Client: Which surface of the target does this nanobody cover? The target is ribosomal silencing factor RsfS from a Rhodospirillaceae bacterium.

Target sequence: MSEILRDAALKVLDERKAENISLIDLSSCSALTDTMIVASGGSARQLGALSGYLRDAFSKLGHKGIRIEGLPQGDWVLVDAGDVIIHLFRPEVRNYYQIEEIWDKKESV

Starting nanobody: QVQLQESGGGLVQAGGSLRLSCAASGSLSGNFALTWYRQAPGKQREWVATMFGESVLLYASSVEGRFTLSRDNAKNTVYLQMNSLKPEDTAVYYCNLIQDLKNYWGQGTQVTVSS

Computed backbone of the complex, before any changes:
């Protein structure tokens, strides 16, 4: 299931021209979430649209109960599908937050 | 400029409970990531749980079902409720906040679970 949701999300992001798509494998450490995806889009409107396309794609796979946060502001939009979580950022906001580093071992000094 | 104050650590018997607090001096409104890590002597820092914004909560498999994140917006505080504690939960617990292009750390609070 998580691989199917992951691949569906990547397809939506690619077809809808999201940029700088990064995957974080959480399957060895997280209870319910196997994959986190981080991607960029050029505007708040695009991020909102991307979140809708992701929800639609997951719904077609029979996956319901998708949570979306960060609207209408739209500079960091979060799509929670349980097994897969997608973060959609405007590029400048992504550079500010650098959430990929949450699981980065370099911070373990 | 945000400062983090951790509290709630201590000594507890196995099976017991503790509630850790991570109090921020600034607002926790908007988008942020607040993470609890823990580090036992001689081991690497372990990710425990993360709160993204208002409702997205992630837990390490080792603590799922036993630990719960919550928040008190009026106090700008995130809590880690730790139930059914085990000796292997013994560690220094740290909170970390990523907000507004800044990475803030608390000082750590010791949790010791005796058998």
């Amino acid at each position: 299931m998580s691989e199917i949701l992951r691949d569906a999300a990547l397809k939506v992001l690619d077809e809808r021209k999201a940029e700088n798509i990064s995957l974080i494998d959480l399957s060895s450490c997280s209870a319910l979430t196997d994959t986190m995806i981080v991607a960029s889009g050029g505007s708040a409107r695009q991020l909102g649209a991307l979140s809708g396309y992701l929800r639609d794609a997951f719904s077609k796979l029979g996956h319901k109960g998708i949570r979306i946060e960060g609207l209408p502001q739209g500079d960091w939009v979060l799509v929670d599908a349980g097994d897969v979580i997608i973060h959609l950022f405007r590029p400048e906001v992504r550079n500010y937050y650098q959430i990929e580093e949450i699981w980065d071992k370099k911070e373990s000094v | 400029q945000v400062q983090l104050q951790e509290s709630g650590g201590g000594l507890v018997q196995a099976g017991g409970s503790l509630r850790l607090s991570c109090a921020a001096s600034g607002s926790l409104s908007g988008n942020f990531a607040l993470t609890w890590y823990r580090q036992a002597p001689g081991k690497q820092r372990e990710w425990v749980a993360t709160m993204f914004g208002e409702s997205v909560l992630l837990y390490a498999s080792s603590v799922e079902g036993r630990f719960t994140l919550s928040r008190d917006n009026a106090k700008n505080t995130v809590y880690l409720q730790m139930n059914s504690l085990k000796p292997e939960d013994t560690a220094v617990y740290y909170c970390n906040l990523i907000q507004d292009l800044k990475n803030y750390w608390g000082q750590g609070t010791q949790v010791t679970v005796s058998s």

Consultant: It covers a largely hydrophobic sheet face bearing the target's Met36, Trp76, Leu78 and His87, the helical stretch from Tyr96 to Trp103, and a loop around Ala31. Numbering is sequential along each chain, with no antibody scheme. Every structure here, like every gain, loss or tie, is a computational estimate rather than a measurement. Each mutant is compared with the parent sequence, meaning the best design so far.

Client: What does F52L do?

Consultant: It is far inferior by the score. The binder's Phe52, in CDR2, nestles among the target's Met36, Trp76, His87, Ile102 and Trp103. With leucine, no reliable binding arrangement emerges, which suggests that this hollow needs more than hydrophobicity alone.

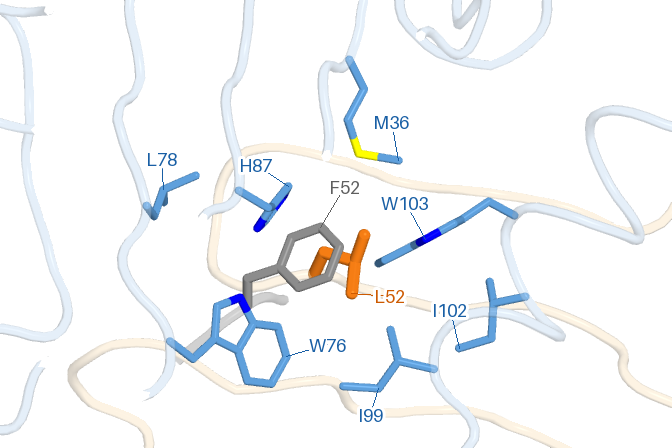
F52L near target Trp76, His87 and Trp103, with the old side chain gray, the new one orange and target residues blue. In every panel, a dashed line is a polar contact in that particular model; the text counts only contacts that most of the models share.

Client: And G53Y together with V56Y?

Consultant: By the score, that mutant is inferior. In CDR2, Tyr53 lies against the target's Glu69 and Leu78, while Tyr56 trades valine's contact with Leu78 for Thr33 and Ile85. However, binder Ser55 loses a hydrogen bond to target Glu69, and binder Leu58 leaves Ile85. The rings may crowd their neighbours, though neither can be blamed alone.

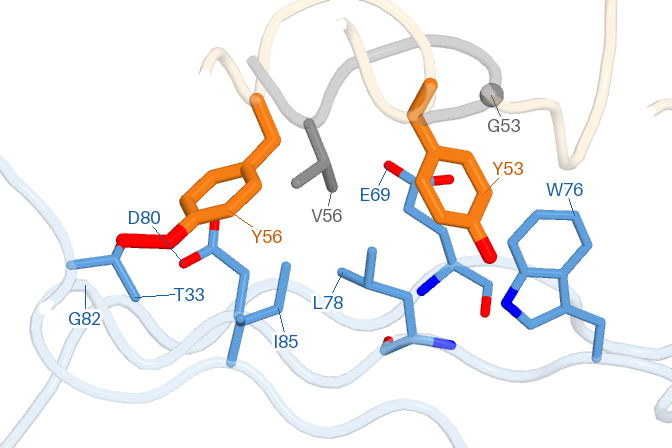
G53Y and V56Y near target Thr33, Glu69, Leu78 and Asp80.

Client: How about V56K?

Consultant: It is level with the parent sequence. Lysine gives up the target's Leu78 but forms a salt bridge with Asp80 and hydrogen bonds to Thr33 and the Gly82 backbone. The cost of removing water from these polar groups may cancel the benefit, and Val56 stays.

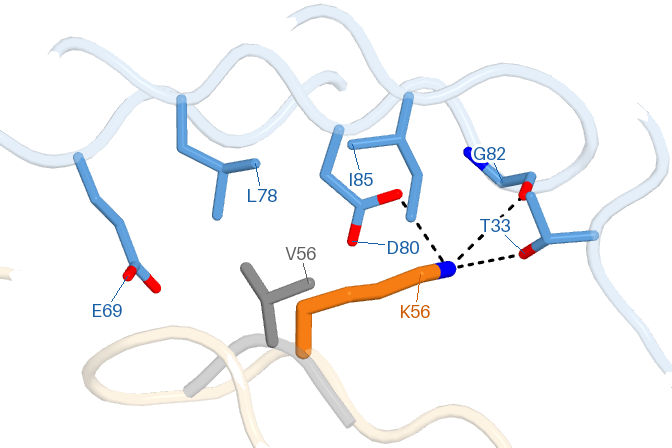
V56K near target Thr33, Asp80 and Gly82.

Client: What happens with T35M in CDR1?

Consultant: The score rates it inferior. Threonine only grazes the target's Ile102. Methionine presses against it, but the binder shifts, losing both Tyr37's hydrogen bond to the Ile102 backbone and Phe52's contact with that residue. The added bulk seems to displace existing interactions.

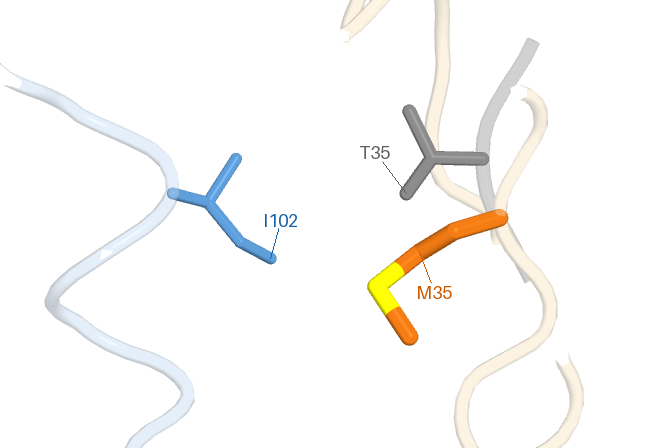
T35M beside target Ile102.

Client: What about F52R with E54K?

Consultant: This pair is far inferior, and the model cannot place the binder with any certainty. In the parent sequence, Phe52 fills the hollow and Glu54's backbone bonds to target Glu69. Burying arginine's charge is a plausible problem, but the two substitutions are not separated.

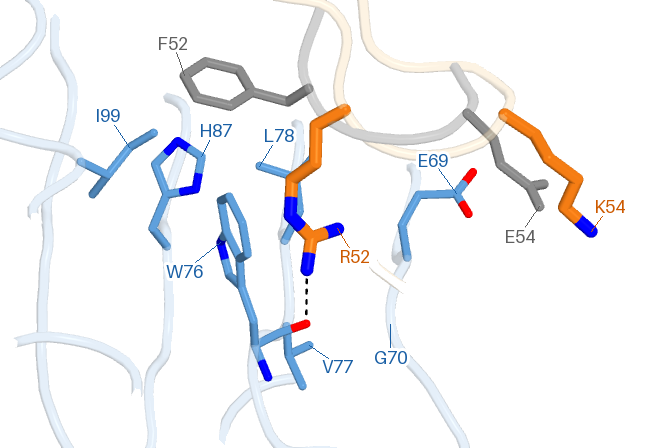
F52R and E54K near target Glu69, Trp76 and His87.

Client: And F52V?

Consultant: It comes out inferior by the score. Valine only just reaches the target's Trp76, Leu78 and His87. The binder moves, and its Tyr37 and Tyr59 lose their hydrogen bonds to target Ile102 and Ala31. The larger ring apparently helps seat the whole interface.

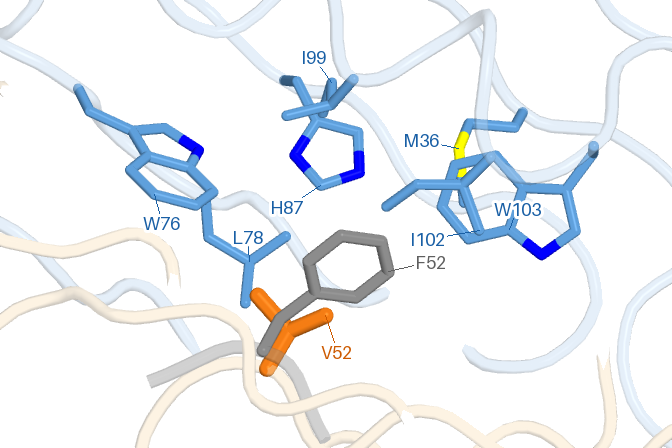
F52V near target Trp76, Leu78 and His87.

Client: How does N31F fare in CDR1?

Consultant: It roughly ties. Asparagine touches the target's Trp76 and hydrogen bonds to its backbone, whereas phenylalanine rests on Trp76 and Leu78. Extra nonpolar contact may offset the lost bond, and Asn31 is retained.

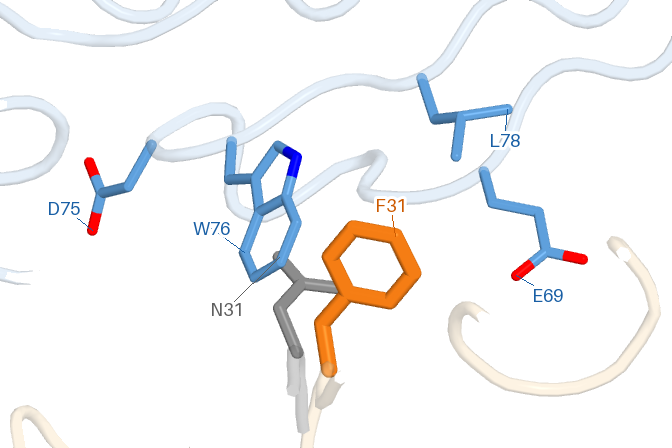
N31F near target Asp75, Trp76 and Leu78.

Client: What does I98V do in CDR3?

Consultant: The score is about unchanged, so it is not adopted. The shorter side chain keeps the target's Tyr97 and lets go of Ile102, while binder Leu101 gains a backbone hydrogen bond to Tyr97. Reaching Ile102 from here looks dispensable.

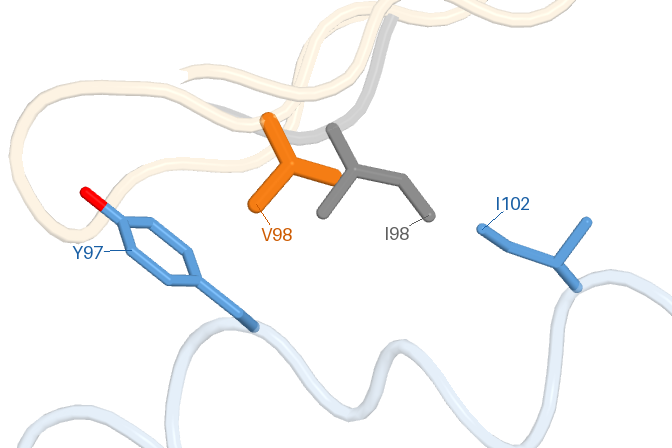
I98V beside target Tyr97 and Ile102.

Client: And L101E?

Consultant: That mutant is on a par with the parent sequence, which keeps its leucine. Either side chain leans from CDR3 onto the target's Tyr96, so the site is probably exposed enough to tolerate a charge.

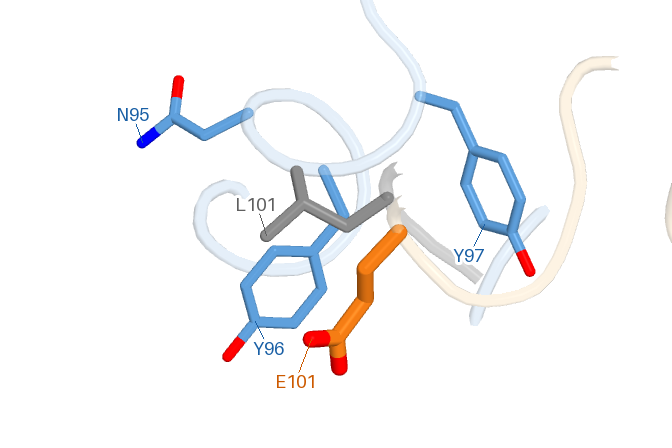
L101E near target Asn95, Tyr96 and Tyr97.

Client: What about Y59F?

Consultant: It makes no real difference, and Tyr59 stays. This CDR2 residue bonds to the target's Ala31 backbone to backbone, an interaction that survives removal of the side chain's hydroxyl.

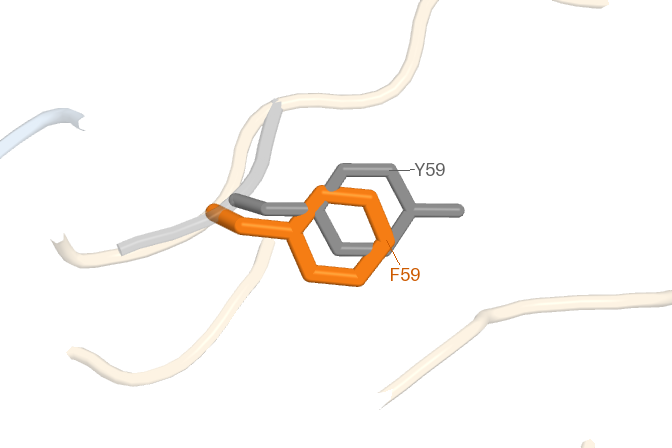
Y59F, with no target residue close enough to be drawn.

Client: How does I98K fare?

Consultant: It is superior by the score and enters the parent sequence. Lysine loses the target's Ile102 but still lies along Tyr97 and adds a hydrogen bond to its backbone. Binder Leu101 also gains contact with target Val93 and a backbone bond to Tyr97. Since the neutral valine mutant has that last bond too, lysine's long chain and polar tip are the likelier explanation.

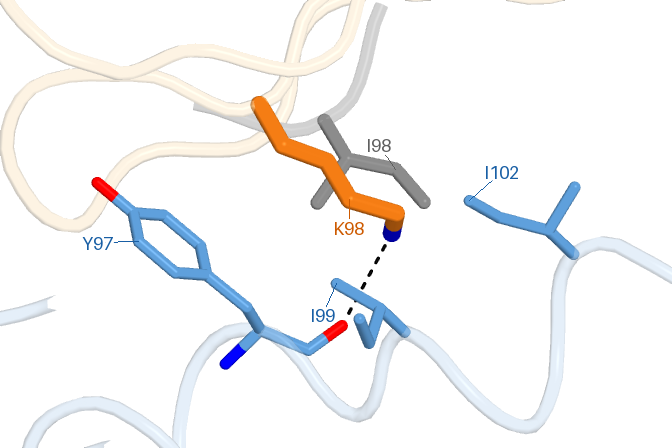
I98K near target Tyr97, Ile99 and Ile102.

Client: What happens with G53R?

Consultant: The score rates it superior, and Arg53 is carried forward with Lys98. Glycine hardly meets the target's Glu69, whereas arginine forms a salt bridge with it and stretches across Trp76 and Leu78. Binder Asn31 switches its hydrogen bonding from target Trp76 to Asp75 and Tyr97, although Lys98 loses its own bond to Tyr97. A positive tip on a long stem seems well matched to this acidic rim of a hydrophobic patch.

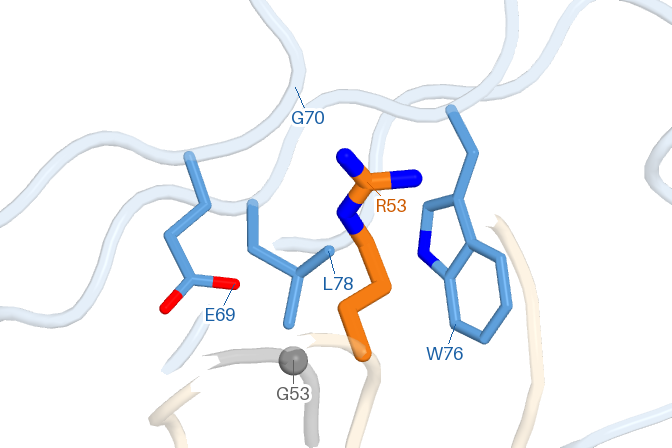
G53R near target Glu69, Trp76 and Leu78.

Client: And T50M in CDR2?

Consultant: Against the updated parent sequence, it is inferior. Threonine skims the target's Ile102, while methionine engages both Ile102 and Trp103. Binder Phe52 loses those same partners, and Tyr37 loses its bond to Ile102. Methionine appears to compete for space that is already well used.

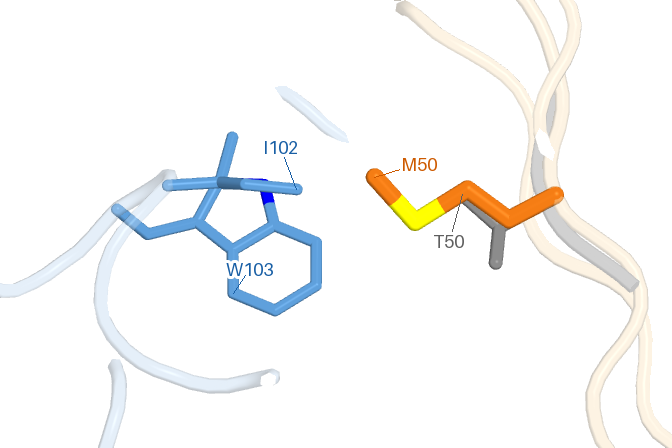
T50M beside target Ile102 and Trp103.

Client: What about N31S with F52I?

Consultant: Together they are inferior by the score. Serine drops the hydrogen bond to the target's Asp75, and isoleucine keeps only Trp76 and His87 of the ring's partners. The backbones of binder Glu54 and Ser55 also lose their bonds to target Glu69. An underfilled hollow would fit the other position 52 mutants, but either substitution may contribute.

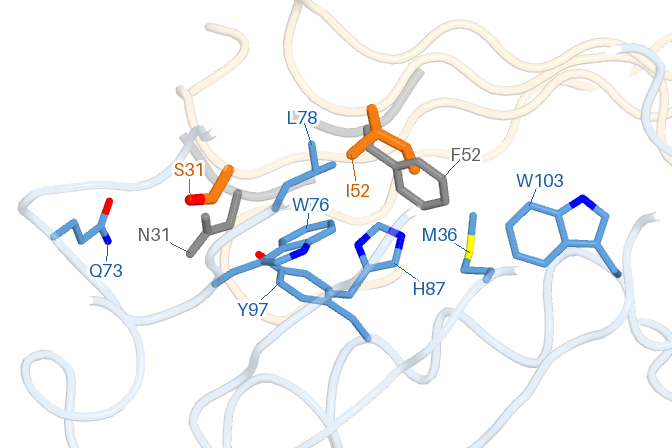
N31S and F52I near target Trp76, His87 and Tyr97.

Client: And T35N with R53V?

Consultant: This mutant also ranks as inferior. Asn35 settles against the target's Ile102, while Val53 forfeits the Glu69 salt bridge and merely brushes Leu78. The binder shifts, and its Asn31 parts from target Asp75 and Tyr97. Losing arginine probably matters, though its share is not isolated.

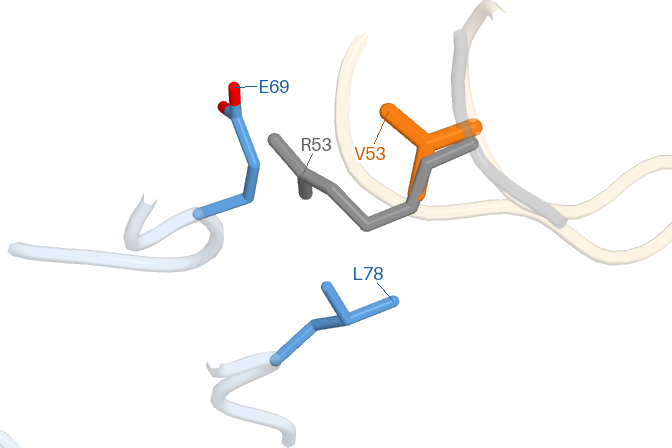
R53V near target Glu69 and Leu78, with the old binder laid onto the new pose.

Client: What do A33I and K102G do?

Consultant: They are superior by the score, and both join the parent sequence. In CDR1, alanine scarcely reaches the target's Trp76, while isoleucine fits against Trp76, Tyr97 and Ile99. In CDR3, Lys102 has no lasting contact, but Gly102 bonds through its backbone to target Tyr96, as binder Gln99 and Leu101 now do. Lys98 also regains its bond to Tyr97. Filling a gap and freeing the loop's backbone may both help, but the credit cannot be divided.

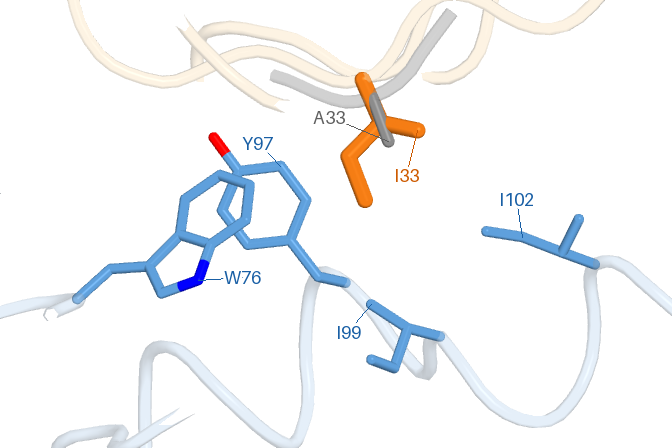
A33I near target Trp76, Tyr97 and Ile99.

Client: How does F52Y fare?

Consultant: By the score it is far inferior. Tyrosine keeps most of phenylalanine's partners, missing the target's Ile99. Binder Glu54, Ser61 and Gln99 lose hydrogen bonds, while Arg53 and Lys98 gain others. These contacts do not explain so large a drop, though burying a hydroxyl in a mostly nonpolar hollow might.

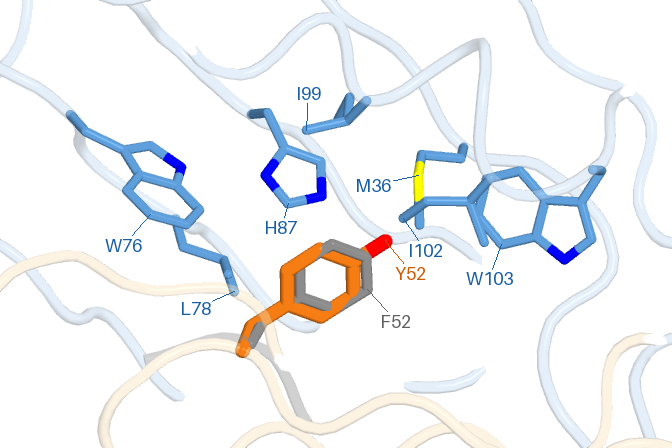
F52Y near target Met36, Trp76, His87 and Ile99.

Client: What about L58W with L101I?

Consultant: The result is far inferior. In CDR2, tryptophan extends beyond leucine's target partners, Met36 and Ile85, to Leu26, Thr33 and Trp103, but binder Phe52 loses Met36 and Leu78. Ile101 still touches target Tyr96 but lacks the backbone bond to it. Crowding beside Phe52 is a reasonable guess, although neither substitution appears alone.

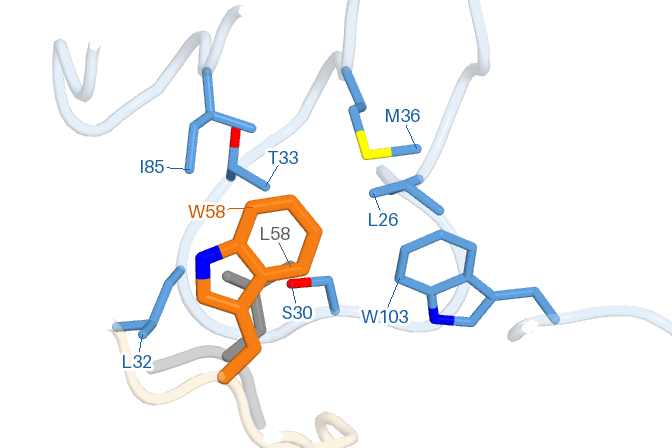
L58W near target Leu26, Met36, Ile85 and Trp103.

Client: And N31F on the current parent sequence?

Consultant: Here it is inferior by the score. Phenylalanine keeps the target's Trp76 and Tyr97 but loses the bond to Asp75. Binder Arg53 also loses its salt bridge with target Glu69, although Lys98 gains one with target Glu101. The earlier tie involves a parent sequence with neither the Asp75 bond nor Arg53, so the same substitution probably has more to disrupt now.

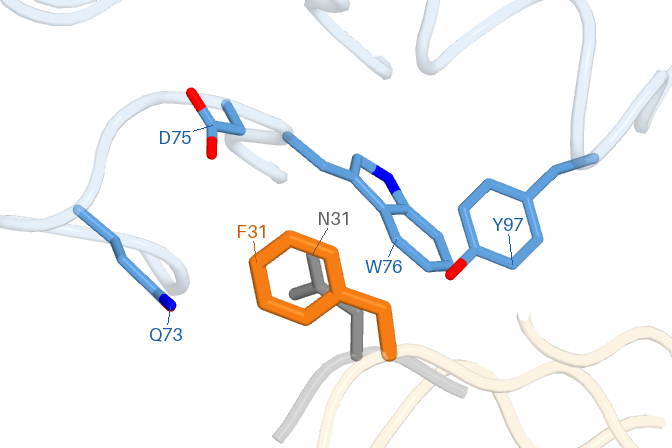
N31F near target Asp75, Trp76 and Tyr97.

Client: Which design is best overall?

Consultant: The one carrying A33I, G53R, I98K and K102G. It is far superior to the starting nanobody by the score, and its interface is predicted with confidence.

Final sequence: QVQLQESGGGLVQAGGSLRLSCAASGSLSGNFILTWYRQAPGKQREWVATMFRESVLLYASSVEGRFTLSRDNAKNTVYLQMNSLKPEDTAVYYCNLKQDLGNYWGQGTQVTVSS

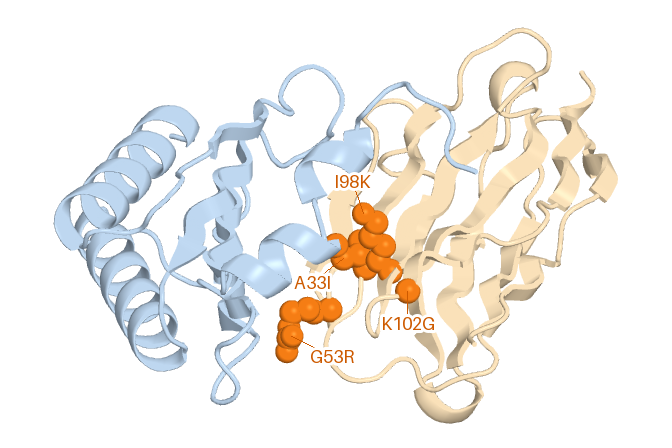
The whole final complex, with the target pale blue, the binder pale orange and side chains that differ from the start as orange spheres.

Client: So what does this target want from a binder?

Consultant: The predictions favor phenylalanine at binder position 52, in the hollow around the target's Trp76 and His87. Around it, they favor Arg53 pairing with target Glu69, a polar Asn31 bonding to target Asp75, and Lys98 reaching the backbone of target Tyr97. Hydrophobic Ile33 and flexible Gly102 are favored as a pair, with the CDR3 backbone bonding to target Tyr96. The binder's Tyr37, Trp47 and CDR2 backbone supply supporting contacts, while positions 56, 59 and 101 tolerate some change.

The predictions argue against smaller, charged or hydroxyl-bearing replacements for Phe52, and against added bulk at binder positions 35, 50 and possibly 58. On this surface, a new contact tends to be a poor trade when it dislodges the central ring or breaks the bonds to the target's Glu69.